The target is a DUF2787 domain-containing protein from Aeromonas.

Target sequence: MNAYTQLTFNFRNPGYSAEQGGVHPVEIRLIRGLDGWLFDYVTDFSYQGQGQDAELCKELDFNFLDGEHIMLGWGPLRLAEARELFDIWQSNFIAYCRLECFSITVAGD

Starting nanobody, numbered sequentially along the chain: DVQLQESGGGLVQAGGSLRLSCAASGSTFTILSIGWWRQAPGKEREFVARILSTGSTRLADSVKGRFTISIDSAENTLALQMNRLKPEDTAVYYCFAFAQPDYWGQGTQVTVSS

Predicted structure:
Amino acid sequence: MNAYTQLTFNFRNPGYSAEQGGVHPVEIRLIRGLDGWLFDYVTDFSYQGQGQDAELCKELDFNFLDGEHIMLGWGPLRLAEARELFDIWQSNFIAYCRLECFSITVAGD
Amino acid sequence: DVQLQESGGGLVQAGGSLRLSCAASGSTFTILSIGWWRQAPGKEREFVARILSTGSTRLADSVKGRFTISIDSAENTLALQMNRLKPEDTAVYYCFAFAQPDYWGQGTQVTVSS
């Protein structure tokens, strides 16, 4: 075990693009707590715009430490709504992980 | 895998109404949100309306008060009711769904004559 206090996981599918769509990139950050690792955030990204103006933006941003959960176009979500959306998102994400759809990189601090 | 089929497009006079429908099918993933984007000739695709699995809706400012998005639970279809149509609403309208991957329909043409 390392002395890391934060871990950042980046999930990418090489086939994802603004033109073709596909499986969204995901970033997950963990923070070292007293009794193990805690979730800091889980962020799902999507391209916005078209062609060479397309930009990768946060689609869903779940912030577990401060409780502010944000969806593109909605801004901050009510807790009950965020909880419902996260449950669906997590189930889909786990299914894609099991299909081995992601290349994963990890960075520590 | 999710598949989207749009219907209801056509030619209508300014001031008129049109109702678009989108049928979603597939068994792999639960849809988080579904909605409509449009693209006019020579322009970038623009957001029109979106509904979340929770029932919460958003409409673009350009269509607020004129368009309504809803889900017909009996038919399991997405609908876009478009009222007081203007020539600038002329576009190809695309259904899209987010379940983590994006899914897009083929588009349906809406033409509003002046």
């Amino acid at each position: 075990m390392n002395a890391y206090t934060q871990l950042t996981f980046n999930f990418r599918n090489p086939g994802y693009s603004a033109e073709q769509g596909g499986v969204h990139p995901v970033e997950i950050r963990l923070i070292r707590g007293l009794d193990g690792w805690l979730f800091d955030y889980v962020t799902d990204f999507s391209y916005q715009g078209q062609g060479q103006d397309a930009e990768l933006c946060k689609e869903l941003d779940f912030n577990f430490l401060d409780g502010e959960h944000i969806m593109l176009g909605w801004g901050p979500l009510r807790l009950a709504e965020a909880r419902e959306l996260f449950d669906i998102w997590q189930s889909n994400f786990i299914a894609y992980c099991r299909l081995e759809c992601f290349s994963i990189t990890v960075a520590g601090d | 895998d999710v598949q989207l089929q749009e219907s209801g497009g056509g030619l209508v006079q300014a001031g008129g109404s049109l109702r678009l429908s989108c049928a979603a099918s597939g068994s792999t993933f639960t849809i988080l949100s579904i909605g409509w984007w449009r693209q006019a000739p020579g322009k970038e695709r623009e957001f029109v309306a979106r509904i979340l699995s929770t029932g919460s809706t958003r409409l673009a400012d350009s269509v607020k008060g004129r368009f309504t998005i809803s889900i017909d639970s009996a038919e399991n279809t997405l609908a876009l009711q478009m009222n007081r149509l203007k020539p600038e609403d002329t576009a190809v309208y695309y259904c899209f769904a987010f379940a983590q991957p994006d899914y897009w329909g083929q588009g349906t043409q809406v033409t509003v004559s002046s």

All structures here were modeled, so read every effect on binding as a prediction rather than a measurement.

## Trial 1: Leu52Tyr + Phe98Lys

The Leu52Tyr + Phe98Lys variant was predicted to bind far less strongly than the parent sequence. In the parent, Leu52 in CDR2 lay against the target's Met71 and Trp74, and Phe98 in CDR3 against its His24, Asp44, Glu59 and Leu60. Lysine might seem suited to those acids, but it gives up the ring's broad surface, while tyrosine adds bulk at 52. No reliable complex emerged to show which mattered.

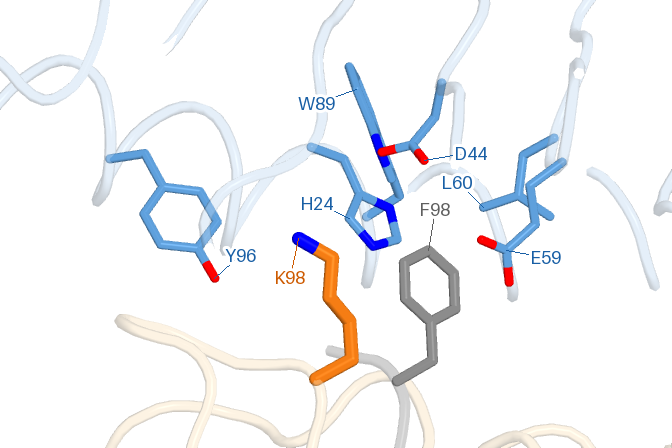
Phe98Lys near the target's His24, Asp44, Glu59 and Leu60, with the old side chain gray, the new one orange and target residues blue. Each close-up shows one of several predicted models, with close polar atoms joined by dashes; only those that persist from model to model count as bonds in the text.

## Trial 2: Leu32Tyr + Asp102Thr

With Leu32Tyr + Asp102Thr, modeled recognition of the target deteriorated sharply. Leu32 in CDR1 had rested on the target's hydrophobic Leu85, Ile88 and Trp89, and Asp102 in CDR3 had hydrogen-bonded to its His24. The variant could not be placed with confidence, so crowding at 32 and loss of the carboxylate both remained possible causes.

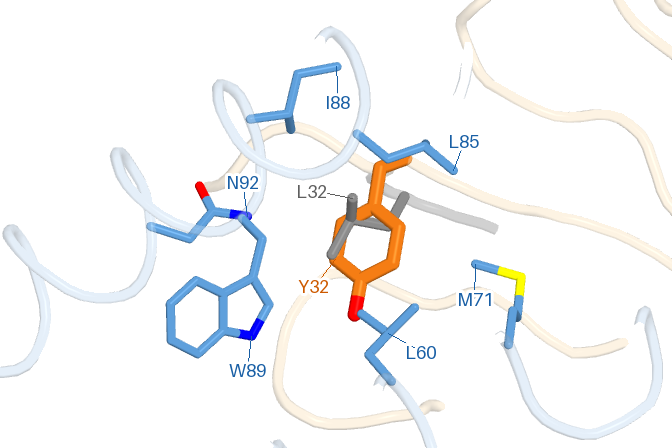
Leu32Tyr beside the target's Leu85, Ile88 and Trp89.

## Trial 3: Thr30Lys + Arg58Leu

Thr30Lys + Arg58Leu seemed to enhance predicted affinity. Lys30 in CDR1 kept threonine's contact with the target's Ile88 and its backbone hydrogen bond to Asn92. In CDR2, Leu58 traded arginine's hydrogen bond to the target's Gly73 backbone for packing on Gly73, and stayed against Trp74. The binder's Pro101 also reached the target's Gly22. Leucine plausibly suits the tryptophan's nonpolar face, though neither edit was tested alone. Both entered the parent sequence.

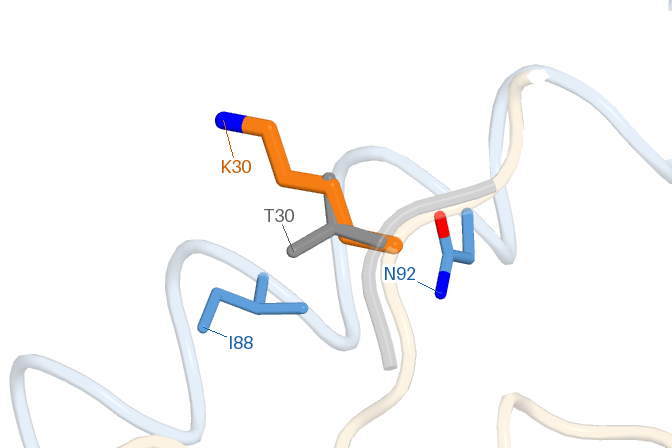
Thr30Lys with the target's Ile88 and Asn92.

## Trial 4: Leu32Phe + Ser53Leu

The Leu32Phe + Ser53Leu variant was compared with the new parent sequence, and its computed binding was much worse. Phe32 still touched the target's Leu85 but left Ile88 and Trp89 for Leu60 and Met71. Leu53 in CDR2 leaned on the target's Ile88, which serine had only grazed. An aromatic ring may fit poorly at 32, although the second edit could also have contributed.

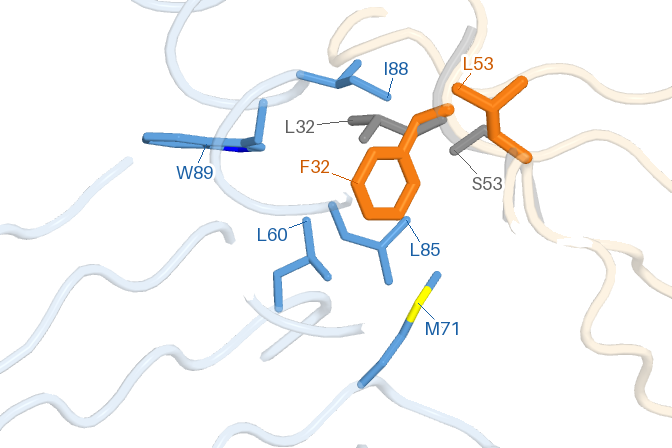
Leu32Phe + Ser53Leu among the target's Leu60, Met71, Leu85, Ile88 and Trp89.

## Trial 5: Thr54Val + Asp102Thr

The Thr54Val + Asp102Thr variant appeared in the models to bind far more weakly than the parent sequence. Val54 in CDR2 preserved packing on the target's Glu81, Glu84 and Leu85, but had no hydroxyl to bond with Glu81. Thr102 retained the hydrogen bond to the target's His24 while losing aspartate's contact with Gly21 and backbone pairing with Gly22. Either polar loss could have outweighed the packing gained elsewhere in CDR3.

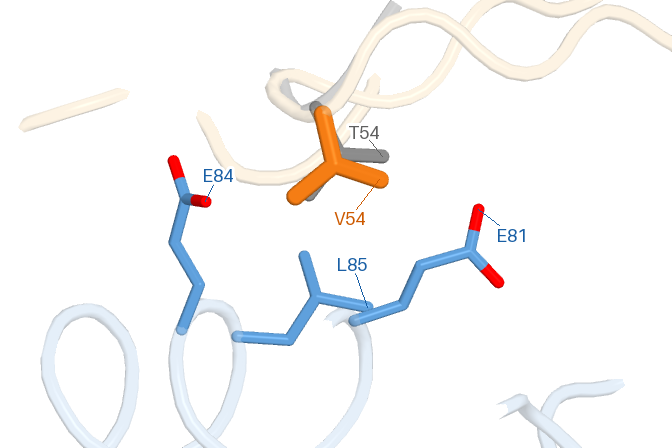
Thr54Val against the target's Glu81, Glu84 and Leu85.

## Trial 6: Phe29Val

With Phe29Val, recognition of the target was expected to continue about unaltered. Phe29 in CDR1 had covered the target's Asn92, Ala95 and Tyr96, and valine reached only Asn92 and Tyr96. The binder's Gln100 also slipped off the target's Tyr96. The full ring was apparently dispensable, but with no gain the parent sequence stayed.

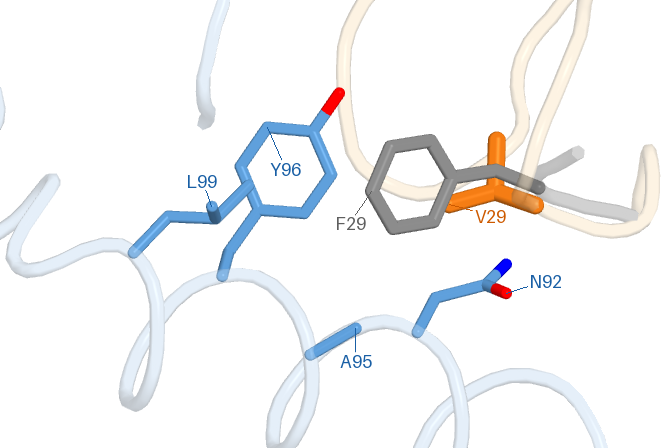
Phe29Val near the target's Asn92, Ala95 and Tyr96.

## Trial 7: Phe29Val + Leu32Ile

Phe29Val + Leu32Ile seemed to leave modeled affinity intact. Val29 now touched only the target's Asn92, while Ile32 kept Ile88 and Trp89 and exchanged Leu85 for Leu60. The binder's Lys30 and Gln100 lost a little packing too. Isoleucine matches leucine in size and hydrophobicity, which probably explains why it was tolerated. Neither edit was kept.

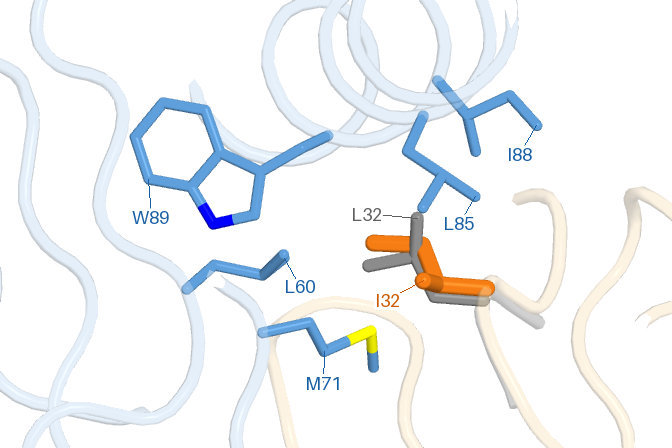
Leu32Ile with the target's Leu60, Leu85, Ile88 and Trp89.

## Trial 8: Leu52Trp + Asp102Phe

Set against the parent sequence, Leu52Trp + Asp102Phe had far worse predicted binding. Large rings replaced both the leucine lying on the target's Met71 and Trp74 and the aspartate holding its Gly21, Gly22 and His24. As with tyrosine at 52, no dependable binding arrangement was found. Space there may be limited, but phenylalanine also removed the side-chain hydrogen bonding at 102.

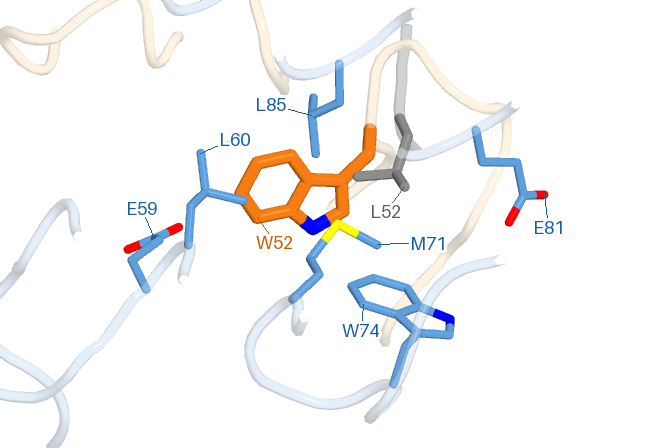
Leu52Trp near the target's Met71 and Trp74.

## Trial 9: Pro101Ile + Asp102Ser

It seemed from the models that the Pro101Ile + Asp102Ser variant bound much less strongly than the parent sequence. Ile101 in CDR3 met the same target residues as proline: Gly22, Val23 and Tyr96. Ser102, like threonine earlier, bonded to the target's His24 but let go of Gly21 and Gly22. New hydrogen bonds from the binder's Ala99 and Gln100 did not compensate. This suggested that the His24 bond was only part of the aspartate's job.

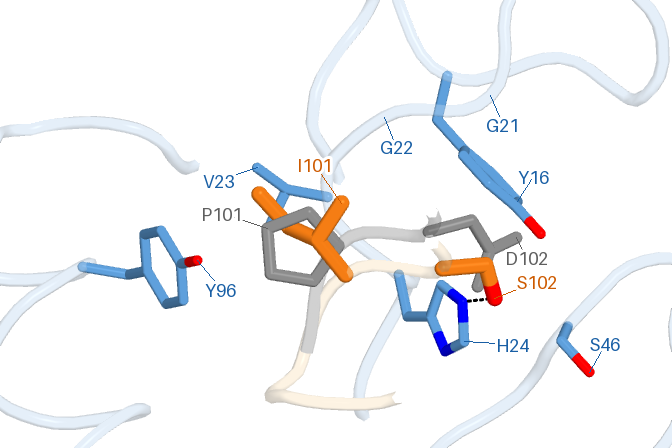
Pro101Ile + Asp102Ser beside the target's Gly21, Gly22, Val23, His24 and Tyr96.

## Trial 10: Leu32Ile + Tyr103Ser

After Leu32Ile + Tyr103Ser, computed recognition remained essentially unchanged. Ile32 held only the target's Trp89, which the binder's Gln100 no longer packed against. Ser103 in CDR3 lost tyrosine's hydrogen bond to the target's Tyr96 and found no stable partner. That bond was evidently not essential, although the contacts do not explain why so many losses cost so little. The parent sequence was retained.

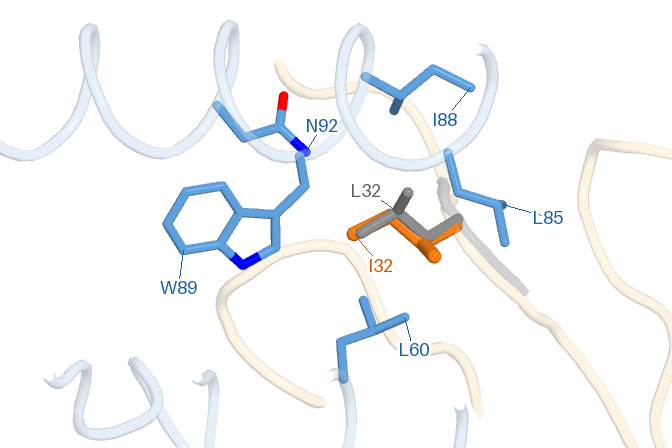
Leu32Ile near the target's Leu85, Ile88 and Trp89.

## Trial 11: Arg50Lys + Phe98Leu

Arg50Lys + Phe98Leu appeared to diminish predicted affinity. Arg50 in CDR2 had formed a salt bridge with the target's Glu59. Lysine stayed on Trp74 but bonded to the Leu72 backbone instead, so keeping the charge did not keep the bridge. Leu98 touched only the target's Glu59, giving up His24, Asp44 and Leu60. Either change could account for the decline.

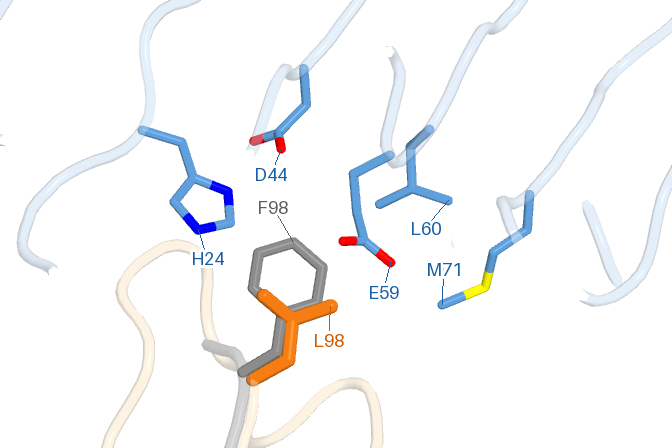
Phe98Leu with the target's His24, Asp44, Glu59 and Leu60.

## Trial 12: Ser56Leu + Phe98Met

The Ser56Leu + Phe98Met variant was judged far worse than the parent sequence in computed binding. Leu56 in CDR2 pressed on the target's Trp74 and Glu81, which serine had only brushed, and the binder's Thr54 lost its hydrogen bond to Glu81. Met98 kept the target's His24 and Glu59 but missed Asp44 and Leu60. The likely costs were a nonpolar group beside an acid and, again, no ring at 98.

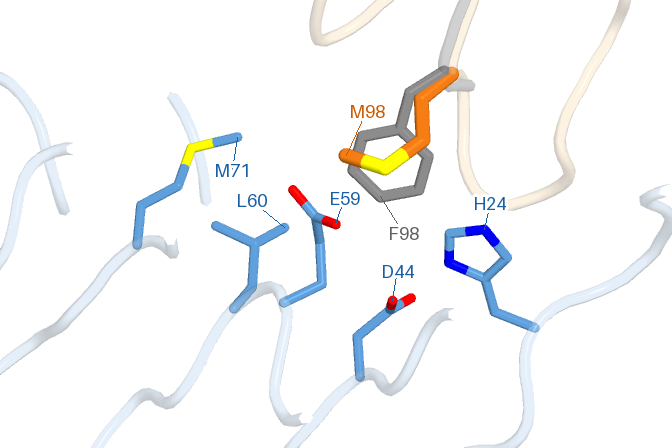
Phe98Met beside the target's His24, Asp44, Glu59 and Leu60.

## Trial 13: Phe98Tyr + Pro101Ala

The Phe98Tyr + Pro101Ala variant was predicted to bind more strongly than the parent sequence. Tyr98 kept all of phenylalanine's packing, extended it to the target's Met71 and hydrogen-bonded to Asp44. Ala101 stayed on the target's Val23 and Tyr96 but left Gly22. Nearby, the binder's Gln100 gained backbone pairing with the target's His24, and Asp102 a further bond to the Gly22 backbone. The hydroxyl is an attractive explanation, but removing proline may also have let the loop settle. Both edits were carried forward.

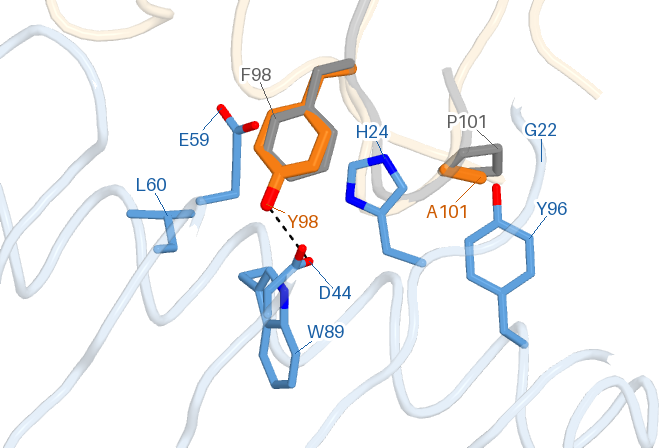
Phe98Tyr + Pro101Ala among the target's Gly22, His24, Asp44, Glu59, Leu60 and Tyr96.

## Trial 14: Phe29Gln + Thr54Glu

With Phe29Gln + Thr54Glu, modeled recognition deteriorated. Gln29 left the target's Asn92, Ala95 and Tyr96 and merely skimmed Ile88. Glu54 lost threonine's contacts with the target's Glu81 and Leu85 and placed a negative charge next to Glu84. The binder's Ser56 also switched its hydrogen bond from the target's Glu81 to Trp74. Repulsion is a plausible cause, though the lost packing at 29 may have added to it.

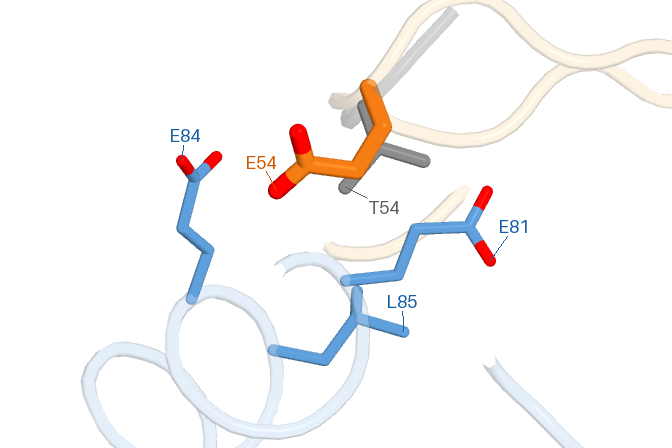
Thr54Glu near the target's Glu81, Glu84 and Leu85.

## Trial 15: Ser53Val

Ser53Val seemed to leave predicted affinity where it was. Serine had made only glancing contact with the target's Glu84, Leu85 and Ile88, whereas valine settled against Ile88. A small hydrophobic group apparently fitted without adding much, and the edit was not adopted.

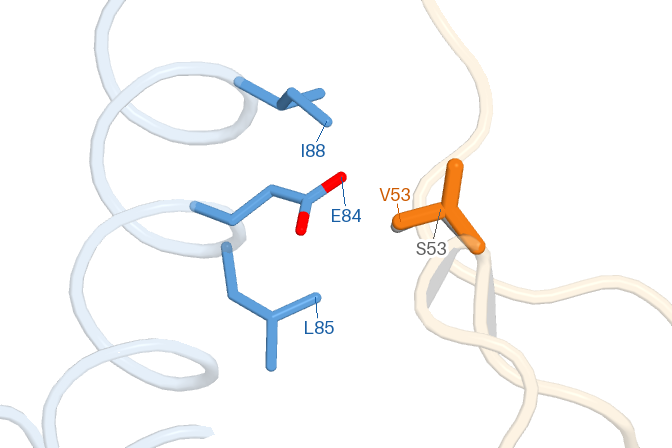
Ser53Val with the target's Glu84, Leu85 and Ile88.

## Trial 16: Phe29Tyr + Thr57Tyr

Compared with the parent sequence, Phe29Tyr + Thr57Tyr had roughly equivalent computed binding. Tyr29 covered the target's Asn92, Ala95 and Tyr96 just as phenylalanine had, and its hydroxyl found no target partner. Tyr57 in CDR2, like threonine, scarcely reached the target's Trp74. With no new interaction on offer, the neutral result made sense, and the parent sequence stayed.

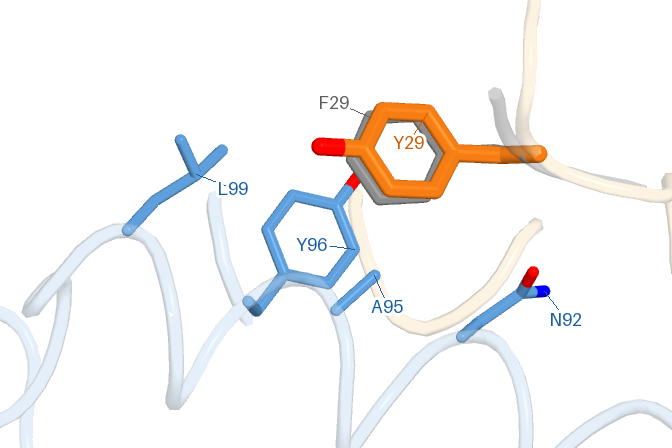
Phe29Tyr against the target's Asn92, Ala95 and Tyr96.

## Trial 17: Gln100Asn

The Gln100Asn variant appeared in the models to bind more strongly than the parent sequence. Glutamine had bonded to the target's His24 and packed on Trp89, Phe93 and Tyr96. Asparagine, one methylene shorter, kept the backbone pairing with His24 and the packing on Trp89 and Tyr96. It gave up Phe93 and the other His24 bonds, but hydrogen-bonded to the target's Asn92 and Trp89 backbone. The shorter amide probably matched the polar groups of this helix better. This isolated edit joined the parent sequence.

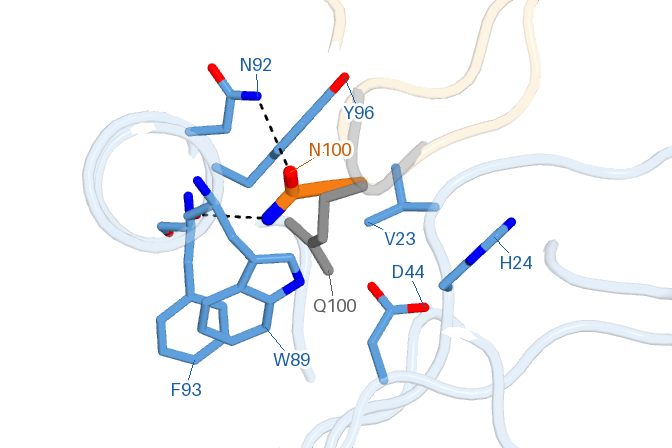
Gln100Asn among the target's His24, Trp89, Asn92, Phe93 and Tyr96.

## Trial 18: Ser53Gln + Asp102Met

With Ser53Gln + Asp102Met, recognition was expected to deteriorate severely. Gln53 rested on the target's Ile88. Met102 only packed against the target's His24, losing aspartate's hydrogen bonds to Gly22 and His24 and its contact with Gly21. The binder's Ala101 also came away from the target's Val23 and Tyr96. The aspartate had likely been anchoring this stretch of CDR3, although a cost from Gln53 could not be excluded.

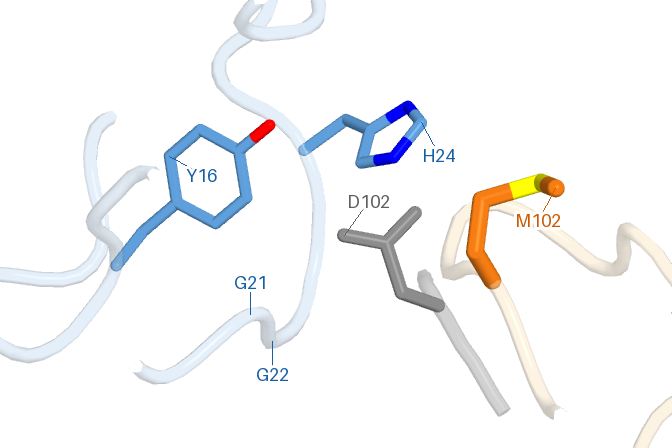
Asp102Met near the target's Gly21, Gly22 and His24.

## The resulting design

The best design overall came from trial 17 and carried Thr30Lys + Arg58Leu + Phe98Tyr + Gln100Asn + Pro101Ala. It had a confidently modeled interface and far better predicted binding than the starting nanobody.

Final sequence: DVQLQESGGGLVQAGGSLRLSCAASGSTFKILSIGWWRQAPGKEREFVARILSTGSTLLADSVKGRFTISIDSAENTLALQMNRLKPEDTAVYYCFAYANADYWGQGTQVTVSS

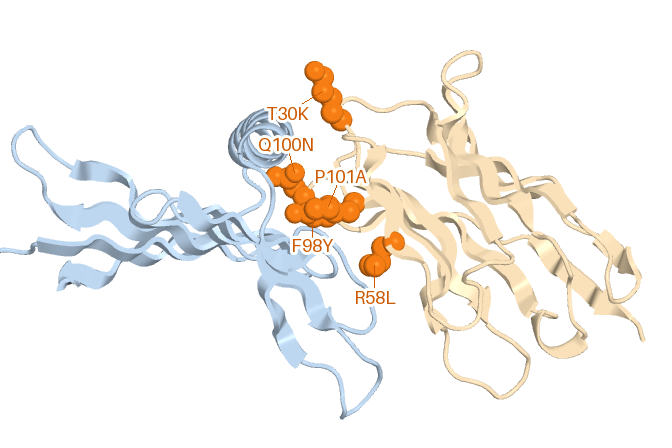
The whole final complex, with the target pale blue, the binder pale orange and side chains that differ from the start as orange spheres.

## What this target wants from a binder

In CDR3, the predictions favor an aromatic ring at 98, with tyrosine able to span the target's His24, Glu59, Leu60 and Met71 while bonding to Asp44. They favor asparagine at 100, linking the target's His24 to the helix bearing Trp89 and Asn92, and aspartate at 102, holding its Gly21 to His24 loop. Every variant lacking that aspartate fared far worse, though each carried another edit. Alanine at 101 worked alongside Tyr98.

In CDR1 and CDR2, the models favor medium-sized aliphatic residues on the target's hydrophobic patches: leucine or isoleucine at 32 near Trp89, and leucine at 52 and 58 around Trp74. The target's acids appear best met by arginine at 50, facing Glu59, and small hydroxyl side chains at 54 and 56, facing Glu81. Lys30 came with a predicted gain but bonded through its backbone. Positions 29, 53, 57 and 103 each tolerated some substitution without benefit.

The predictions argue against aromatic bulk at 32 or 52, a non-aromatic residue at 98, an acid at 54, nonpolar groups at 54 or 56, and giving up Arg50 or Asp102. These warnings all rest on paired edits, so they are less certain than the isolated preference for Asn100.